# Mutations in a minibinder directed at an archaeal McjB domain protein

The binder covers a surface formed by two helical stretches and their adjoining loops on an archaeal Microcin J25-processing protein McjB C-terminal domain-containing protein. This surface has a methionine-rich nonpolar center and a mostly basic rim.

Target sequence, which may be one domain of the protein: MPKGDCYKANGRIVMKKMSASDAKNWILCHGVGILQTDGKPFGHAWVENGSRCIDKSNDQDINLPKKLYYQLGNFPVKGYKIYKYTPEQTGLAMVRNKHWGPWDLKPPR

Starting minibinder, 65 residues: MSSLEKIAKELLEYLEKKNVKKVFSREEREKIFDALFEMIIKEEKISDELVKILMRIFKKLLEEE

The predicted pose of the binder on its target:
Amino acid sequence: MPKGDCYKANGRIVMKKMSASDAKNWILCHGVGILQTDGKPFGHAWVENGSRCIDKSNDQDINLPKKLYYQLGNFPVKGYKIYKYTPEQTGLAMVRNKHWGPWDLKPPR
Amino acid sequence: MSSLEKIAKELLEYLEKKNVKKVFSREEREKIFDALFEMIIKEEKISDELVKILMRIFKKLLEEE
């Protein structure tokens, strides 16, 4: 596996905005969606910048309106909240936990 | 003091004396960032002081042009 690179790929994008003038517009999200292929819930990470979602996991170059992105990944799943982190919170969480996530999210098995 | 803490203190001292964007290319800054992350993974415990030092280093390395 490196199918689980979403936390690192998207976390790095947001953390790199720590010193940007528009840092407040960048949010890292951890949440649970439903895989279209097998209908199973899965933990995931993505980026929000204003009304758009960005997802660079698995070398993808996704940049979609938030409504569409949530629809495609079946976000949110009832019973699971979406955890949000600023660029500075992302860096702090990565350093303190010594990994890119998940941190607060308890994804399904 | 852990080896990461010693390295981080020395690196921060160096970076504070330099114009990081002028001394290091974007690719070099990315490599330094990745090297630090690999050291963080291996560190047994990360003190609050080390967290502060690392965050200051990252702010320096991630400055945009």

Binder helices 2 and 3 lie across target Met15, Met18, Met94, Val95 and Trp100, with target Arg12, Lys16, Glu88 and Lys98 around the edge. All structures and changes in binding described here are computed, and none has been measured. Each design is made from, and compared with, the current lead, initially the starting sequence.

(1) Mutating phenylalanine 33 to tyrosine is predicted to destabilize the complex. This helix 2 ring keeps its contact with target Met15 but exchanges Trp100 for Lys16. The added hydroxyl may be a poor match for the nonpolar site.

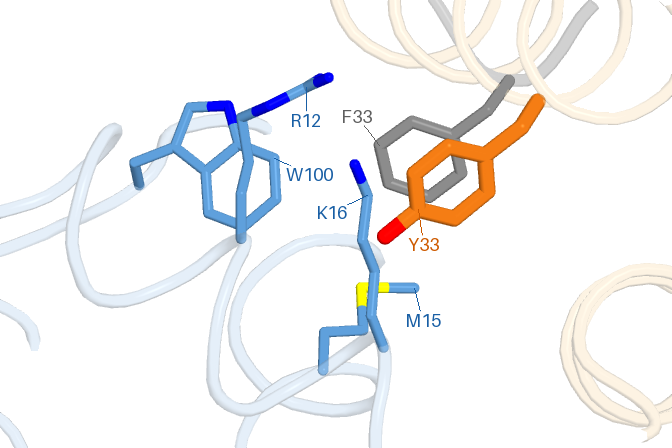
Phenylalanine 33 to tyrosine beside target Arg12, Met15, Lys16 and Trp100, with the old side chain gray, the new one orange and target residues blue. Throughout, dashed lines are the polar contacts of just the one model drawn; only those that persist from model to model count as bonds in the text.

(2) Aspartate 34 to tyrosine, phenylalanine 58 to tyrosine and lysine 59 to glutamine together score far below the current lead, and the binder cannot be placed reliably. In the lead, Asp34 and Lys59 form salt bridges with target Arg12 and Glu88, while Phe58 rests on the nonpolar center. Losing either charge or burying a hydroxyl could be responsible.

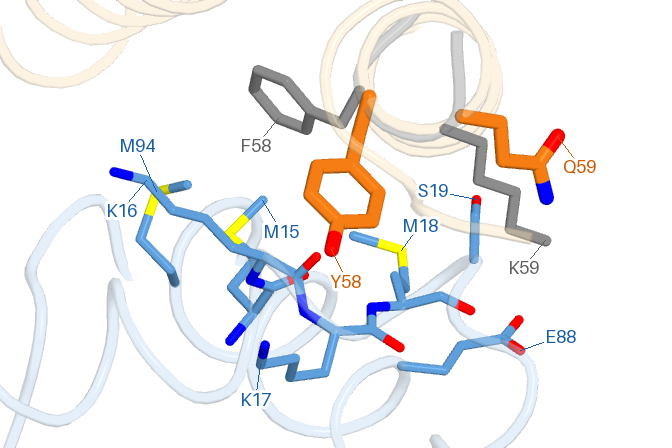
Phenylalanine 58 to tyrosine and lysine 59 to glutamine, overlaid on the earlier pose near target Met15, Met18, Glu88 and Met94.

(3) With leucine 62 changed to valine, predicted affinity increases, and this design becomes the current lead. The shorter helix 3 side chain stays against target Lys16 and gives up Met18, while binder Val51 gains contact with target Arg96. A small shift in seating may explain the benefit.

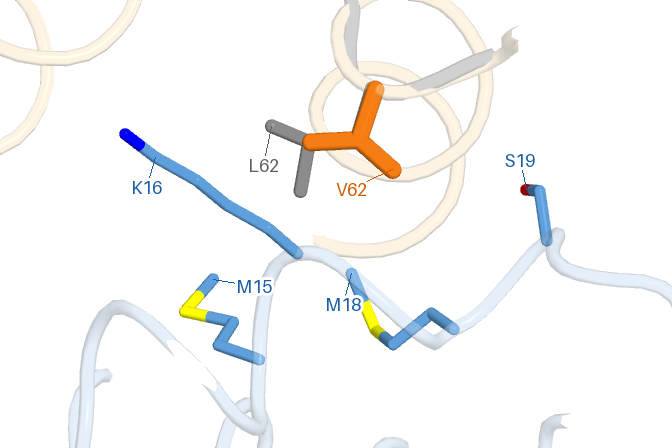
Leucine 62 to valine, with target Met15, Lys16, Met18 and Ser19.

(4) Aspartate 34 to tyrosine, now alone, is predicted to bind far worse. The helix 2 carboxylate that paired with target Arg12 is gone, and no dependable binding mode emerges. This mutation could by itself account for the result of design 2.

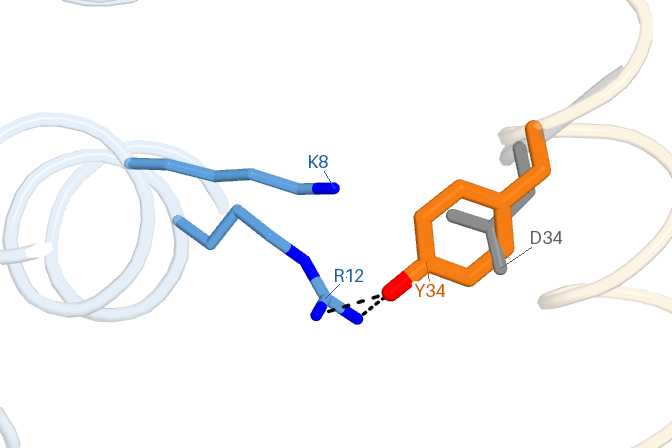
Aspartate 34 to tyrosine near target Lys8 and Arg12.

(5) Glutamate 63 to glutamine leaves predicted affinity essentially unchanged, and the lead is kept. Either loop residue only grazes target Ser19, so the charge appears to matter little.

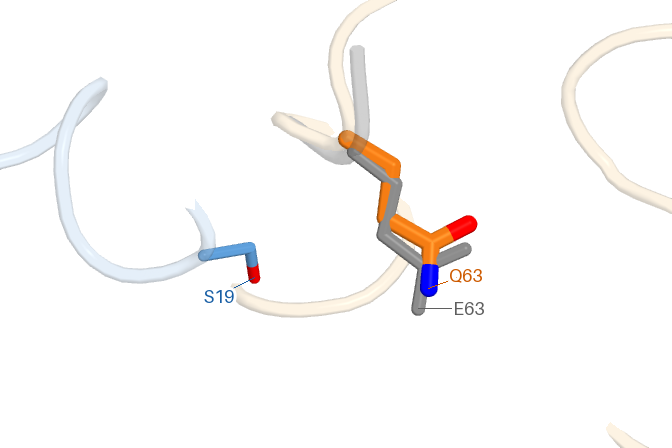
Glutamate 63 to glutamine beside target Ser19.

(6) A design combining phenylalanine 33 to arginine, glutamate 44 to tyrosine and methionine 55 to phenylalanine underperforms severely in silico. Its placement is uncertain. In the lead, Phe33 touches target Arg12, Met15 and Trp100, Glu44 makes a backbone hydrogen bond to target Lys98, and Met55 fits against target Met18, Glu88, Gly91 and Leu92. Repulsion from Arg12 and crowding at Gly91 are both plausible causes.

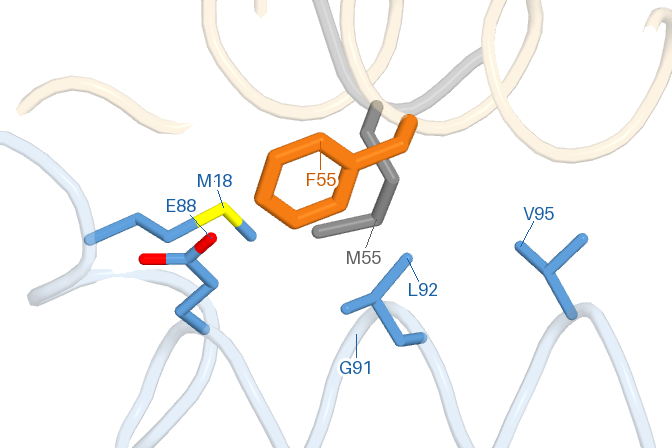
Methionine 55 to phenylalanine among target Met18, Glu88, Gly91 and Leu92.

(7) Valine 51 to isoleucine, methionine 55 to tryptophan and lysine 59 to tyrosine are jointly predicted to destabilize the complex greatly. All enlarge helix 3 side chains, which in the lead face target Val95, Gly91 and Glu88, respectively. Without a trustworthy structure, overpacking and loss of the Glu88 salt bridge remain conjectures.

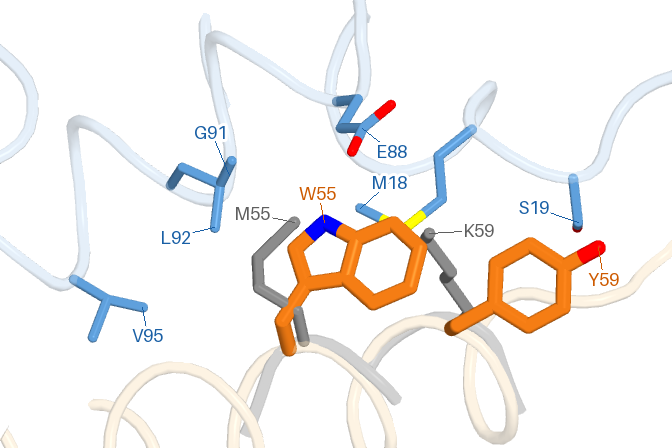
Methionine 55 to tryptophan and lysine 59 to tyrosine, with target Met18, Ser19, Glu88 and Gly91.

(8) Phenylalanine 37 to methionine, glutamate 44 to proline and phenylalanine 58 to isoleucine together score far above the current lead, and all are carried forward. Met37 retains target Met94 and Trp100 and also reaches Met15. Ile58 keeps target Met15 and trades Met94 and Val95 for Met18, while Pro44 preserves the backbone hydrogen bond to target Lys98. Binder Ile41, Leu54 and Glu64 gain contacts with target Met94, Val95 and Ala20, respectively. Replacing the rings with aliphatic chains may let the helices settle closer, and proline may stiffen the connecting loop, but no single mutation can be credited.

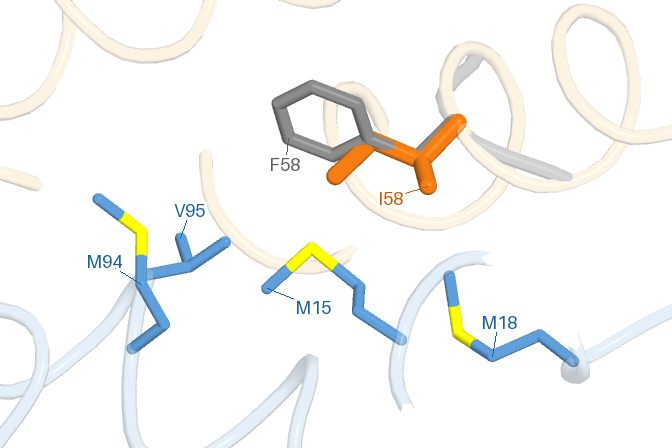
Phenylalanine 58 to isoleucine, with target Met15, Met18, Met94 and Val95.

(9) Changing methionine 55 to lysine sharply decreases predicted affinity and leaves the binder's position unresolved. Although target Glu88 is nearby, methionine also lies against Met18, Gly91 and Leu92, where burying a charge is probably costly.

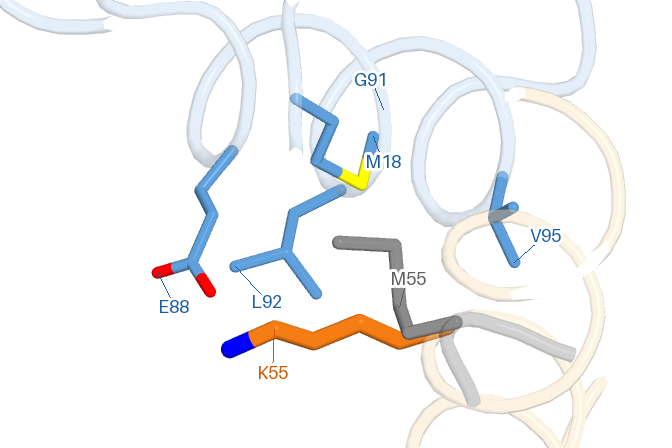
Methionine 55 to lysine among target Met18, Glu88, Gly91 and Leu92.

(10) Glutamate 30 to histidine scores about level with the current lead and is not adopted. A salt bridge from helix 2 to target Lys16 becomes a packing contact with the same residue, suggesting that this ion pair is replaceable.

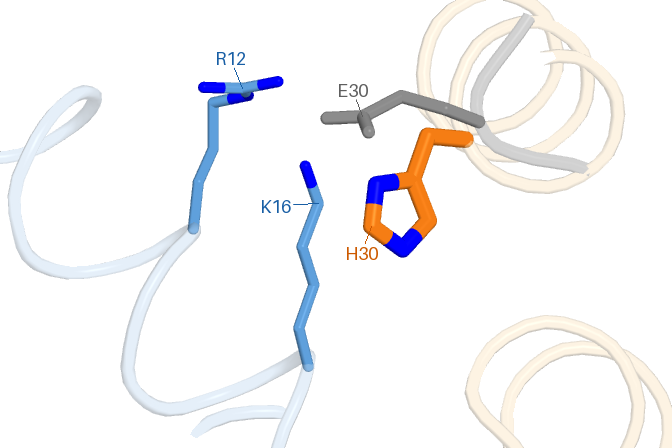
Glutamate 30 to histidine near target Arg12 and Lys16.

(11) Phenylalanine 33 to threonine is predicted to bind worse. The ring spans target Met15, Lys16 and Trp100, whereas threonine scarcely reaches Met15. Binder Ile40 and Met55 also lose contact with target Met94 and Glu88, respectively, so the ring may help seat the wider interface.

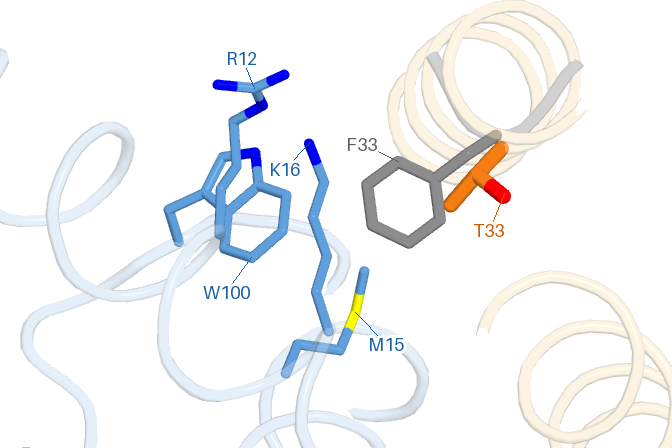
Phenylalanine 33 to threonine, with target Arg12, Met15, Lys16 and Trp100.

(12) Glutamate 38 to lysine, isoleucine 40 to asparagine and valine 62 to threonine produce a large decrease in predicted affinity, with no well-defined complex. In the lead, Glu38 only brushes target Lys8, Ile40 covers target Met94, Val95 and Lys98, and Val62 meets target Lys16. Making those packing residues polar is a likely cost, although the added positive charge may contribute.

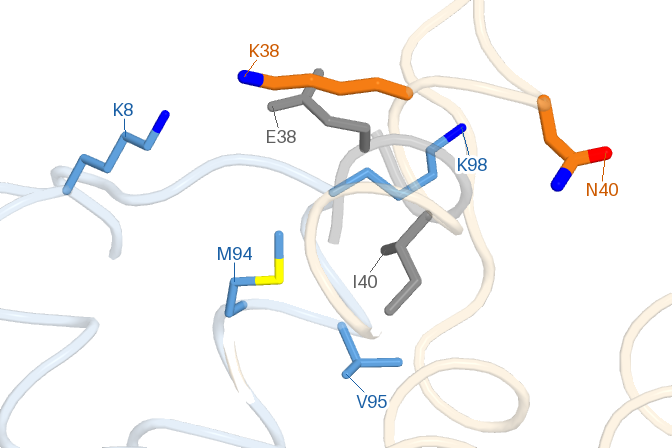
Isoleucine 40 to asparagine and glutamate 38 to lysine, overlaid on the earlier pose near target Lys8, Met94, Val95 and Lys98.

(13) The combination of aspartate 34 to tryptophan, isoleucine 58 to leucine and valine 62 to leucine underperforms in silico. Trp34 replaces the salt bridge with packing against target Lys8, Arg12 and Trp100, so a large ring can fit here. Leu58 loses target Met15, and Leu62 still meets Lys16. The new packing apparently does not repay the losses.

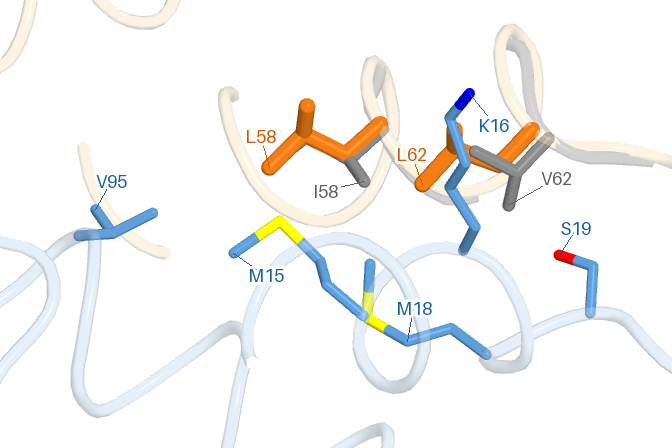
Valine 62 to leucine and isoleucine 58 to leucine, with target Met15, Lys16 and Met18.

(14) Glutamate 43 to aspartate scores below the current lead. The loop keeps its backbone hydrogen bond to target Lys98, although binder Ile40 loses target Met94. The mutated residue's own contacts do not explain the decline.

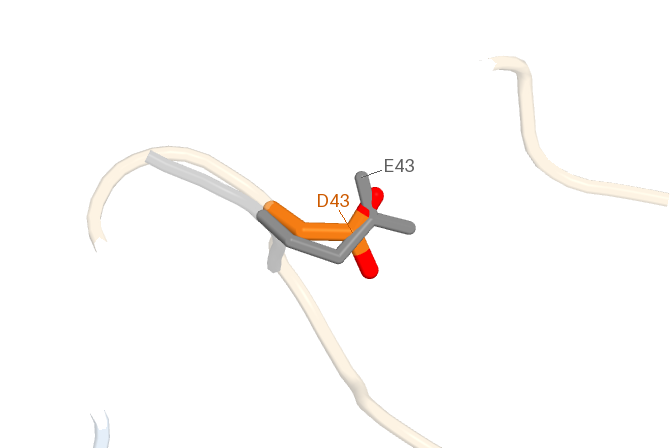
Glutamate 43 to aspartate, with no target residue near enough to be drawn.

(15) Methionine 37 to tyrosine, valine 62 to tyrosine and glutamate 64 to leucine are together predicted to destabilize the complex. Tyr37 loses target Met15, and binder Ile40 and Ile41 lose target Met94, consistent with a ring propping helix 2 away. Tyr62 remains on target Lys16. Leu64 removes a like-charge approach to target Asp22, but also forfeits contact with Ala20 and a hydrogen bond to the Ser21 backbone. These effects cannot be separated.

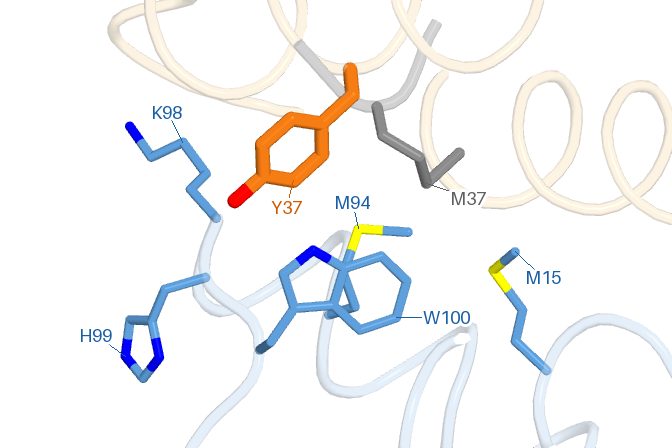
Methionine 37 to tyrosine, with target Met15, Met94, Lys98 and Trp100.

(16) Valine 51 to alanine is predicted to bind about as well as the current lead, which stays in place. Packing against target Val95 and Arg96 largely disappears, but a new salt bridge between binder Asp48 and target Arg96 may compensate.

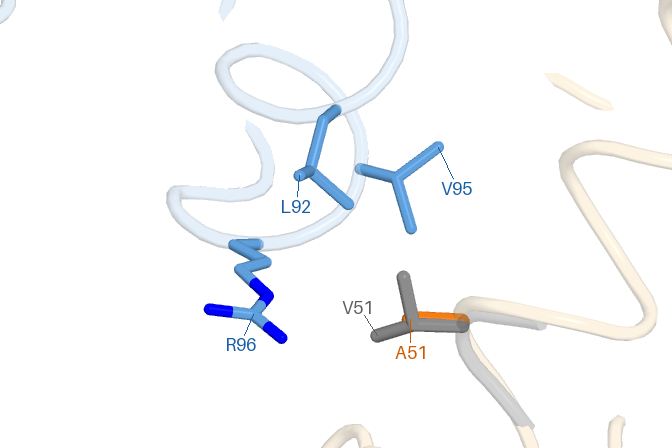
Valine 51 to alanine near target Leu92, Val95 and Arg96.

(17) With aspartate 34 to glycine, glutamate 38 to alanine and glutamate 63 to methionine, predicted affinity decreases. Both glutamates make only marginal contact, so the likelier cause is Gly34, which gives up the salt bridge to target Arg12 and may loosen helix 2. It is not tested alone.

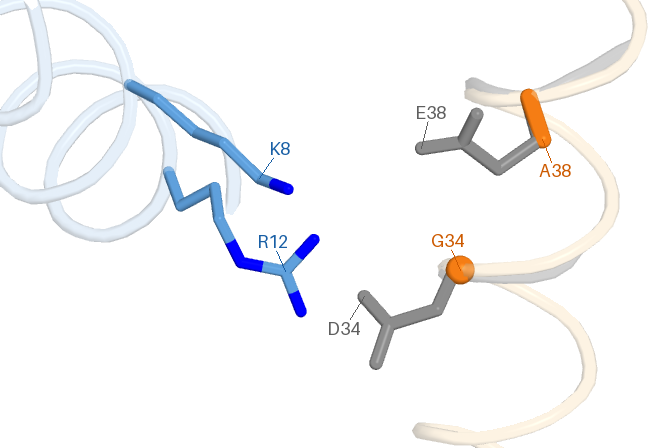
Aspartate 34 to glycine and glutamate 38 to alanine near target Lys8 and Arg12.

Design 8 is the best overall. It carries Met37, Pro44, Ile58 and Val62, has a confidently modelled interface, and is predicted to bind far better than the start.

Final sequence: MSSLEKIAKELLEYLEKKNVKKVFSREEREKIFDALMEMIIKEPKISDELVKILMRIIKKLVEEE

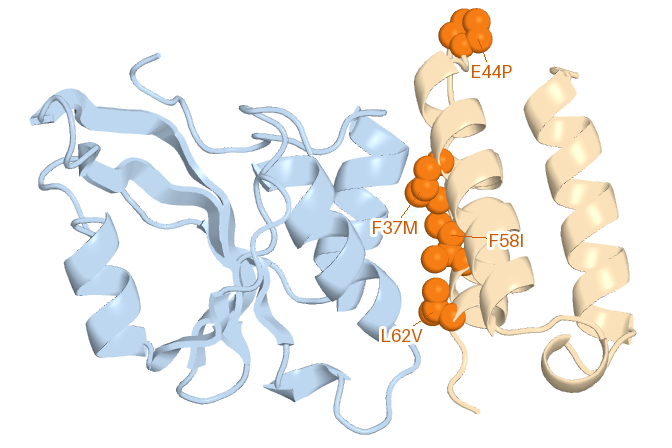
The final complex, with the target pale blue, the binder pale orange and side chains that differ from the start as orange spheres.

The predictions favor a binder that covers the target's methionine-rich center with mostly aliphatic side chains: Met37, Ile40 and Ile41 on helix 2, and Leu54, Met55 and Ile58 on helix 3. Binder position 33 is the aromatic exception, where phenylalanine is preferred to tyrosine or threonine, and compact valine is preferred to leucine at 62. At the rim, the favored pattern pairs binder Asp34 with target Arg12 and binder Lys59 with target Glu88, although Lys59 is only changed in combination. The binder loop at Glu43 and Pro44 supplies backbone hydrogen bonds to target Lys98, while positions 30, 51 and 63 tolerate the single mutations tried.

The predictions argue against replacing binder Asp34, placing lysine at 55 or shortening Glu43. Less directly, the combined mutations also disfavor aromatic rings at 37, 55 and 58 and a polar side chain at 40.